The target was a bacterial plasmid stabilization system protein.

Target sequence: MSHMFALRFAKSAAKGLARMPQGTARRMLGELKTIAADPAAYRGDWKPLQGSPFWRLRVGDWRAICEVQRGELVLLVVKVAPRGDVYK

Starting antibody Fv, numbered sequentially along each chain: VH: QVQLQQSGPRLVRPSQTLSLTCAISGDSISSDYVVWSWIRQSPSRGLEWLGRTIVFGSGSNDYAVSVKSRITVNPDTSRNQFTLQLNSVTPEDTALYYCARFPIENPDDPIWGQGTLVTVSS VL: QSALTQPASVSGSPGQSITISCTGTSSDIGGYDDVSWYQQHPDKAPKVLLYEVSKRASGVSSRFSGSKSGNTASLTISGLQAEDQADYHCSSYNTNHEEVFGGGTKLTVL

Predicted complex (target, then binder):
């Protein structure tokens, strides 16, 4: 039985997703769902952030900061923001 | 099929509160990854985004800076609707008001309400 | 005043190409590639044509194309047809993370 991760959004990340232009938001959400289904197989712009437990997905000018919670089988999106704002 | 039905007064006096309701059928206001918005249109300003509400992710609102001090958008999950309140209106708030459903997963399939023309006049 | 500036009207004959401009400040349009274009026929709500500057919504003809250079985005309609007669609105994402719109352009097909 394969283990899929549940995709969850912290409040600020849900707000970030809702503030995006429609097409970019669709792409971001689609990529996050693909990552959650099988993180190891994902081939997009997804990389670990050195010195932290976080990973970053890049879609256009936008970034999602995520934590892969393997014990809980949760992909937690902690922040969604445009370039330059995502680390604040 | 999803439909948005707007209701509210067509005439509001200056300094009063404009209140509009958007009733949802064929979908739930609590649907994941759906943004519920108010947008208005006037000859002098064209289309103006006023604000949005989401229910997913523990809920959140965002408002345009130009109206942020006067606006409230409230989801009502028990009645499957969302409302716009705009306080202290002036004649510059005269416009055609739309509610809209913007599904994040289907950005080429937004649903708009029928529009409500609101006149602010003494 | 609208945050983005569009010409009030544009006209063209069937078969011609026309371009509608959309200009703002760097904070309103210049910072991101997040421009959308909407078509609005009389007594109807706007319909999305393009998003992310140049991507067409599903079912939108390839006669509609978009571009952006600096603080100016453009919608080009080639092979103009009578059904293209409508109002056209641009929108963008600003540095306050708000959607902002242009004042709209009435396209008349002669």
């Amino acid at each position: 039985m394969s283990h899929m991760f549940a995709l969850r959004f912290a409040k600020s990340a849900a707000k970030g997703l809702a503030r995006m232009p429609q097409g970019t938001a669709r792409r971001m959400l689609g990529e996050l769902k693909t990552i959650a289904a099988d993180p190891a197989a994902y081939r997009g712009d997804w990389k670990p952030l050195q010195g932290s437990p976080f990973w970053r997905l890049r879609v256009g000018d936008w970034r999602a900061i995520c934590e892969v919670q393997r014990g809980e089988l949760v992909l937690l999106v902690v922040k969604v923001a445009p370039r330059g704002d995502v680390y604040k | 099929q999803v439909q948005l039905q707007q209701s509210g007064p067509r005439l509001v006096r200056p300094s009063q509160t404009l209140s509009l309701t958007c009733a949802i059928s064929g979908d739930s206001i609590s649907s994941d990854y759906v943004v519920w918005s108010w947008i208005r249109q006037s000859p002098s300003r064209g289309l103006e985004w006023l604000g949005r509400t989401i229910v997913f992710g523990s809920g959140s609102n965002d408002y345009a800076v130009s109206v942020k001090s006067r606006i409230t958008v409230n989801p009502d999950t028990s009645r499957n609707q969302f409302t716009l309140q705009l306080n202290s209106v002036t004649p510059e708030d005269t416009a055609l008001y739309y509610c809209a459903r913007f599904p994040i997963e289907n950005p080429d399939d937004p649903i708009w309400g029928q529009g409500t023309l609101v006149t602010v006049s003494s | 005043q609208s945050a983005l500036t569009q010409p009030a009207s544009v006209s063209g004959s069937p078969g011609q190409s026309i371009t509608i401009s959309c200009t703002g400040t760097s904070s309103d349009i210049g910072g991101y590639d997040d421009v959308s274009w909407y078509q609005q026929h009389p007594d109807k709500a706007p319909k999305v044509l393009l998003y992310e500057v140049s991507k067409r919504a599903s079912g939108v003809s390839s006669r509609f194309s978009g571009s952006k250079s600096g603080n100016t985005a453009s919608l080009t309609i080639s092979g103009l047809q009578a059904e293209d007669q409508a109002d056209y609105h641009c929108s963008s994402y600003n540095t306050n993370h708000e959607e902002v719109f242009g004042g709209g352009t009435k396209l008349t097909v002669l």

All structures and changes in binding described here were predicted by computer, not measured in the laboratory.

The first candidate carried light-chain H97N and came out behind the starting design in the prediction. In CDR-L3, the histidine had lain against target R19 and formed a hydrogen bond with it. Asparagine can also form hydrogen bonds, but it is smaller and lacks a ring, so it may have covered the arginine less well. The mutant complex could not be modelled reliably, and the starting design remained the parent, the best design so far and the basis for the next candidate.

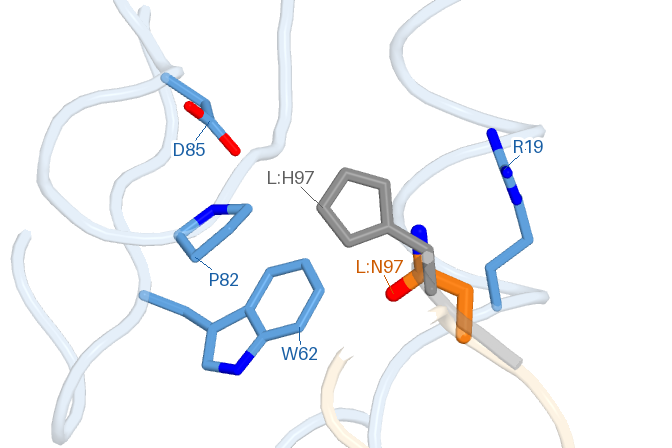
Light-chain H97N is shown with the old side chain in gray, the new one in orange, and target R19, W62, P82 and D85 in blue. These views use one predicted model apiece and draw its polar contacts as dashes; the text counts only contacts that most of the models share.

Heavy-chain F56V, in CDR-H2, also fell behind the parent. The phenylalanine had rested on A14 and L17, a nonpolar patch on a target helix. The valine's placement was uncertain, but its short, branched side chain probably could not reach as far across this patch.

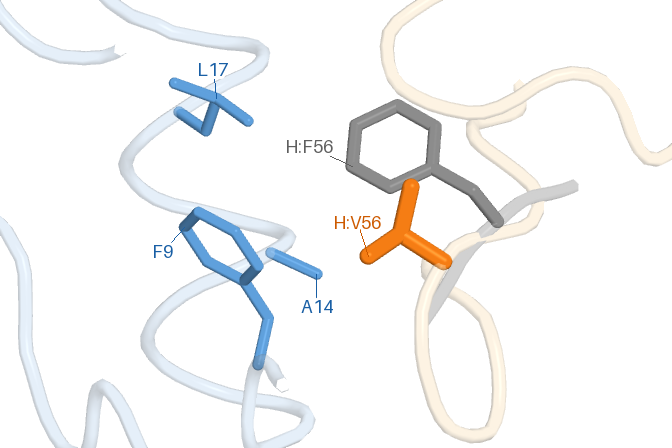
Heavy-chain F56V is shown beside target F9, A14 and L17.

With heavy-chain N61W, the prediction put the candidate far behind. This CDR-H2 asparagine had only grazed target K15, and no dependable structure emerged for the mutant. Its neighbor, heavy-chain D62, formed salt bridges with target K15 and R19, so a bulky indole may have disturbed the segment that presented this charge.

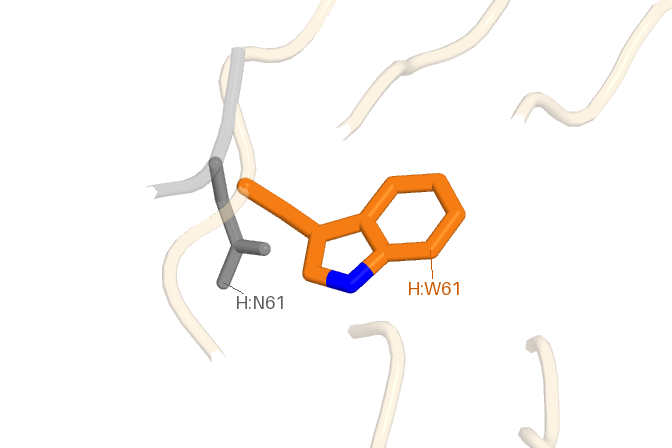
Heavy-chain N61W is overlaid on the parent's pose, with no target residue near enough to draw.

The mutation G57L, in the same heavy-chain loop, likewise came out far behind. The glycine had sat at the edge of contact with target F9, K11 and A14. Although the mutant could not be placed with confidence, a reasonable inference was that the loop passed too close to the target to make room for leucine.

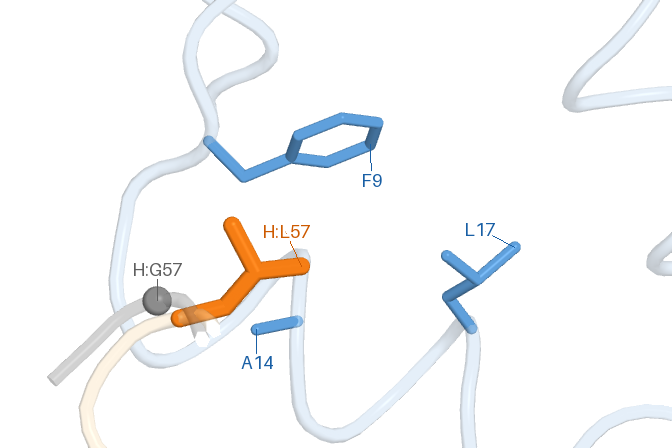
Heavy-chain G57L is shown with target F9, A14 and L17.

The next candidate combined heavy-chain G59W with light-chain H97E and trailed the parent in the prediction. The CDR-H2 glycine had brushed target K11, while the histidine had engaged target R19. Glutamate might seem a natural partner for arginine, but there was no trustworthy model of the complex to show such a pair. The loss could not be assigned to either mutation alone, and neither was kept.

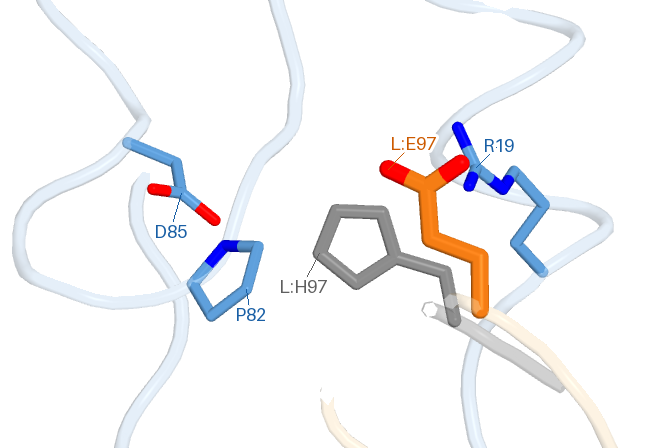
Light-chain H97E is overlaid on the parent's pose near target R19, P82 and D85.

Heavy-chain S58G came out ahead in the prediction and became the new parent. Serine and glycine both made only glancing contact with target K11, so the contacts did not explain the gain. Glycine permits backbone angles that are costly for most residues, and it may have eased a turn in CDR-H2.

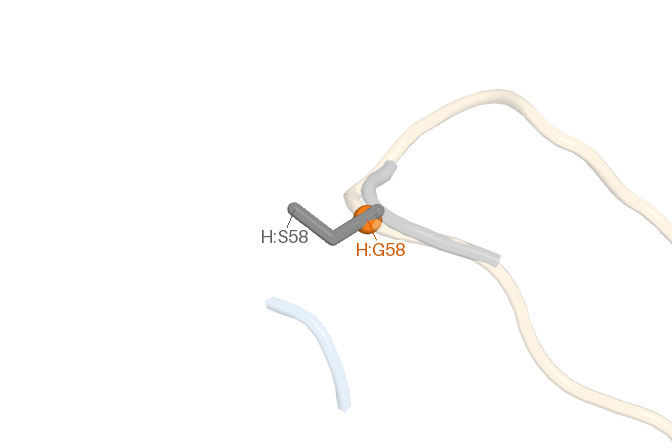
Heavy-chain S58G is shown with no target residue close enough to include.

Heavy-chain G57L was then tried on this new parent, and again it finished far behind. The glycine had lightly touched target F9, A10, K11 and A14, and the leucine mutant once more had no well-defined binding mode. Any flexibility gained next door was apparently too little to accommodate the larger side chain.

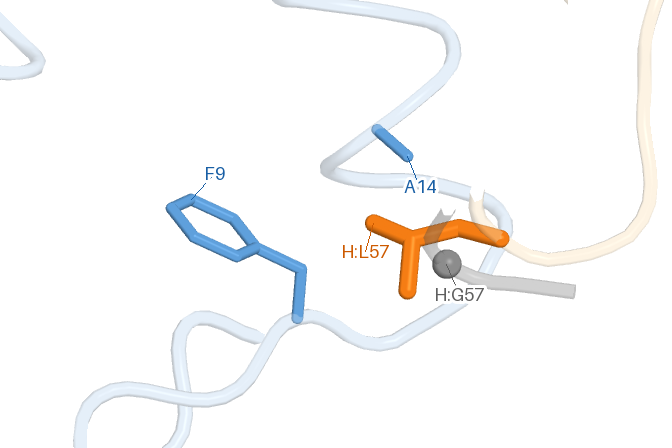
Heavy-chain G57L is shown next to target F9 and A14.

Heavy-chain F56W moved the candidate far ahead in the prediction and was carried forward. Tryptophan retained the contacts with target A14 and L17 and also reached F9, on a target strand. The order at this position now ran from valine through phenylalanine up to tryptophan, suggesting that the nonpolar patch rewarded a broad aromatic surface.

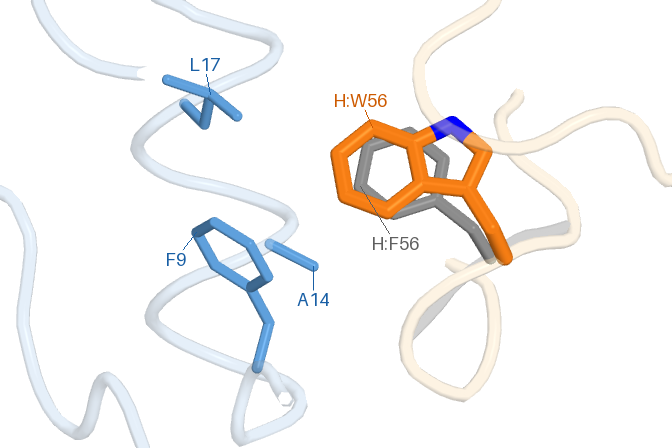
Heavy-chain F56W is shown against target F9, A14 and L17.

A candidate bearing heavy-chain Y33F, in CDR-H1, came out behind and was set aside. Tyrosine had packed against target F9, L29 and K33. Phenylalanine kept these contacts and added target L17, while heavy-chain W56 lost touch with target F9. Without its hydroxyl, the ring may have shifted toward the nonpolar patch and fitted less well beside the tryptophan, though the contacts did not settle the cause.

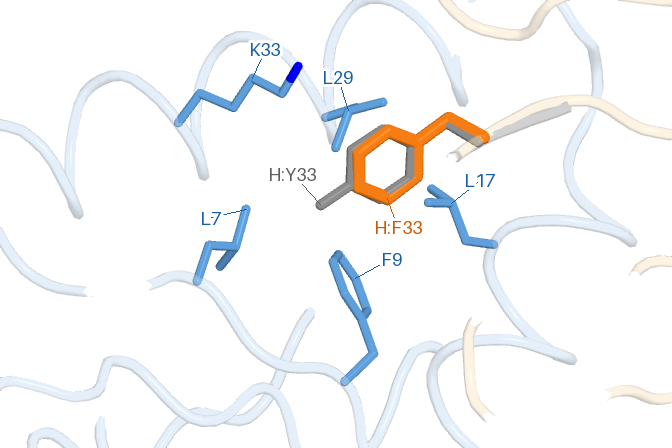
Heavy-chain Y33F is shown among target L7, F9, L17, L29 and K33.

The light-chain mutations G31K and E99R together came out ahead, and both passed into the parent. In CDR-L1, the lysine only skimmed target D61, as the glycine had. In CDR-L3, the glutamate had made no consistent contact, whereas arginine formed a hydrogen bond with target Q22. A backbone hydrogen bond also appeared between heavy-chain P103 and that glutamine. The visible changes thus centered on target Q22, but both mutations made the binder more positive, and neither could be credited alone.

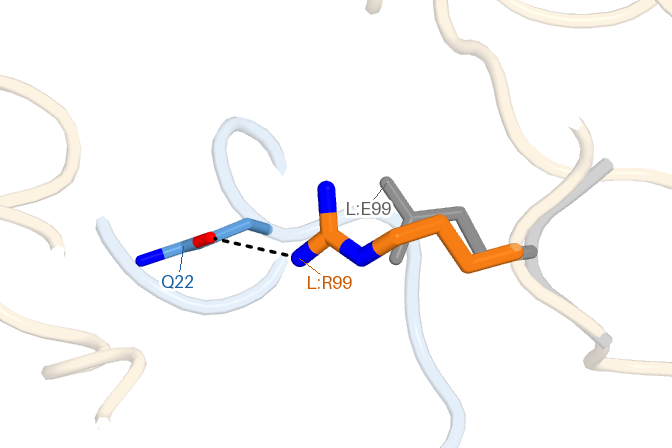
Light-chain E99R is shown with target Q22.

Pairing heavy-chain G57S with light-chain D34A left the prediction about level, so the parent was retained. The serine packed against target F9 and hydrogen-bonded to its backbone, apparently fitting where leucine had not. The alanine, in CDR-L1, still touched target P21 but lacked the aspartate's hydrogen bonds to the backbone of target Q22 and G23. Elsewhere in the heavy chain, F102 gained contact with target Q22, W56 lost target F9, and N61 and P103 lost their backbone hydrogen bonds with target K15 and Q22, respectively. Gains and losses may have cancelled.

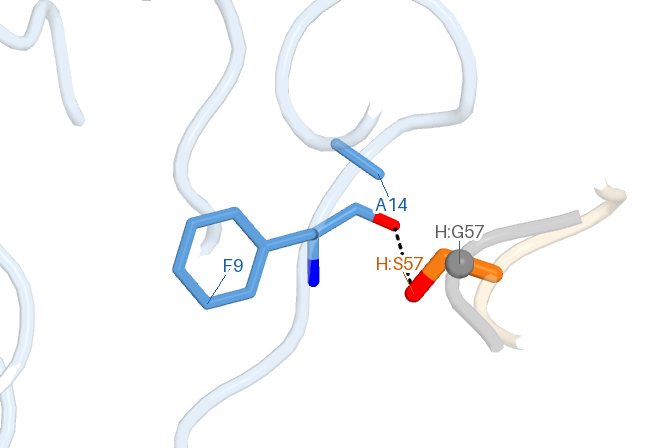
Heavy-chain G57S is shown near target F9 and A14.

Heavy-chain I54T with light-chain H97F also came out roughly even and was not adopted. In CDR-H2, isoleucine had covered target A14 and A18, whereas the smaller, more polar threonine scarcely reached A18. The phenylalanine kept the histidine's contact with target R19 and added target W62. Meanwhile, light-chain K31 formed a salt bridge with target D61, heavy-chain Y33 exchanged target K33 for L17, and heavy-chain W56 lost target F9. Better packing at one site may have offset poorer packing at the other.

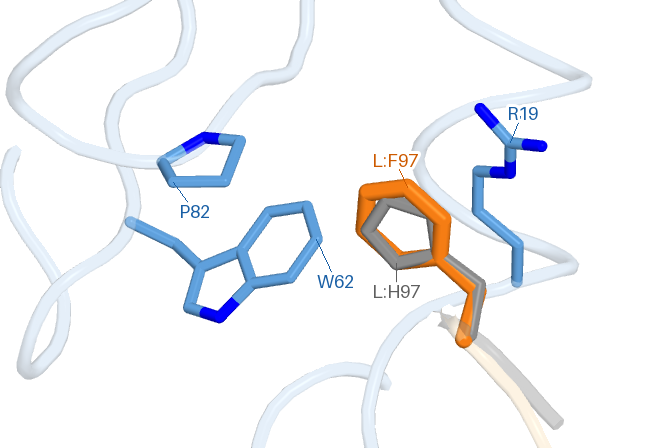
Light-chain H97F is shown beside target R19, W62 and P82.

Light-chain K31R finished neither ahead nor behind, leaving the parent unchanged. Arginine formed a salt bridge with target D61, which lysine had hardly reached, while heavy-chain W56 again lost target F9. An exposed salt bridge often does little more than repay the cost of displacing water and ordering side chains, which may have been the case here.

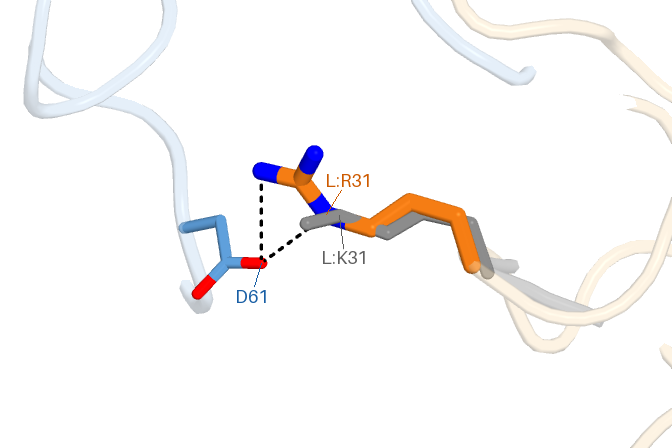
Light-chain K31R is shown with target D61.

For light-chain R99Q, the prediction was essentially a tie, and arginine stayed. Glutamine made no lasting contact, so the hydrogen bond to target Q22 disappeared, as did the contact between heavy-chain W56 and target F9. That hydrogen bond therefore seemed dispensable. The earlier paired gain might instead have come from removing the glutamate or from adding light-chain K31.

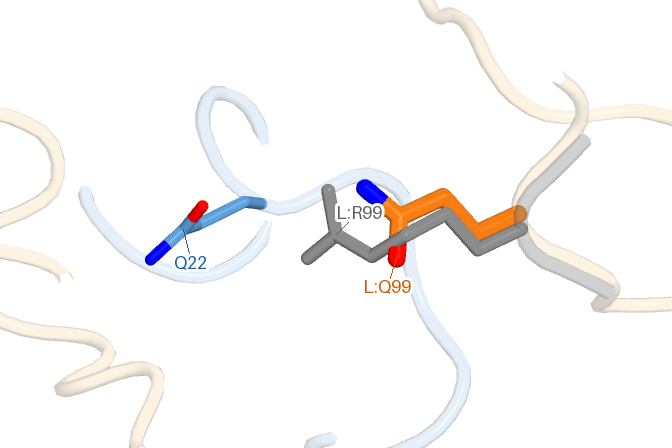
Light-chain R99Q is shown near target Q22.

Heavy-chain G58D came out about level with the parent and was not kept. Aspartate packed against target K11, which glycine had only brushed. Glycine was evidently not essential here, perhaps because aspartate also suits tight turns. Heavy-chain W56 lost target F9 once more, and the repeated loss of this contact without penalty suggested that it alone explained neither the advantage of tryptophan nor the setback with heavy-chain Y33F.

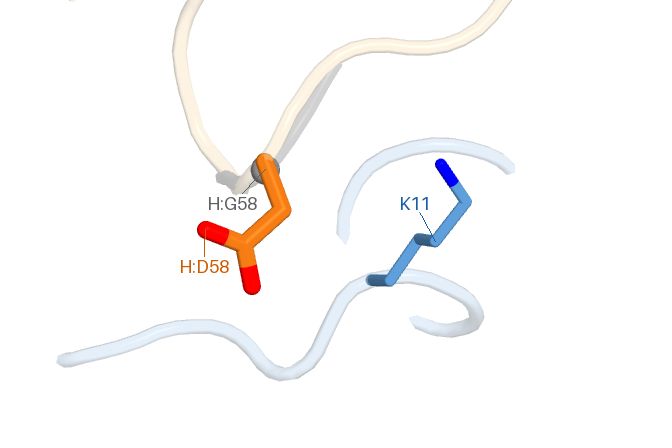
Heavy-chain G58D is shown beside target K11.

The best design overall carried heavy-chain F56W and S58G with light-chain G31K and E99R. It came out far ahead of the starting design in the prediction, and its interface was modelled with confidence.

Final sequence: VH: QVQLQQSGPRLVRPSQTLSLTCAISGDSISSDYVVWSWIRQSPSRGLEWLGRTIVWGGGSNDYAVSVKSRITVNPDTSRNQFTLQLNSVTPEDTALYYCARFPIENPDDPIWGQGTLVTVSS VL: QSALTQPASVSGSPGQSITISCTGTSSDIGKYDDVSWYQQHPDKAPKVLLYEVSKRASGVSSRFSGSKSGNTASLTISGLQAEDQADYHCSSYNTNHERVFGGGTKLTVL

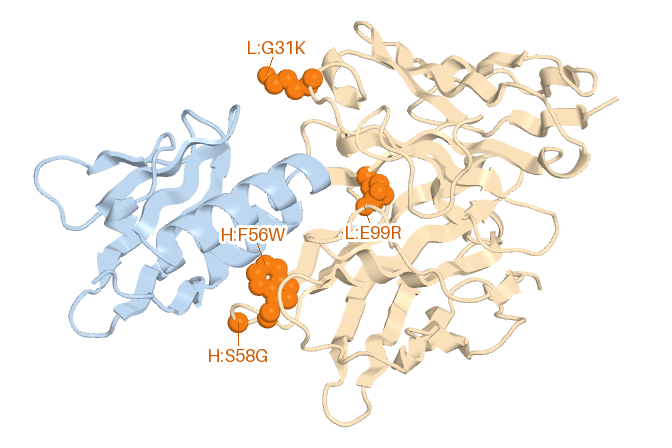
The whole final complex is shown with the target in pale blue, the binder in pale orange, and the side chains that differ from the start as orange spheres.

Taken together, the predictions favored a binder that covered the nonpolar surface around target F9, A14, L17 and L29 with large aromatic side chains: tryptophan at heavy-chain 56 and tyrosine at heavy-chain 33. Heavy-chain V35, I54 and I104 supplied nearby aliphatic packing. The CDR-H2 loop fared best with glycine at position 57, although serine was tolerated in a paired mutation, and with glycine or aspartate at 58. At light-chain 97, a ring against target R19 appeared suitable, either histidine or possibly phenylalanine. Lysine at light-chain 31 and arginine at 99 were favored as a pair, with arginine at 31 or glutamine at 99 serving about as well.

Around this core, the modelled interface met the target's basic residues with acidic ones, although these pairs were not tested by mutation. Heavy-chain D62 paired with target K15 and R19, heavy-chain E105 with target K33, and light-chain E52 with target R26 and R27. The predictions disfavored shrinking heavy-chain 56, removing the hydroxyl of heavy-chain Y33, and placing asparagine at light-chain 97. Most strongly, they disfavored bulky side chains at heavy-chain 57 and 61, where light contact with the target had not meant room to grow.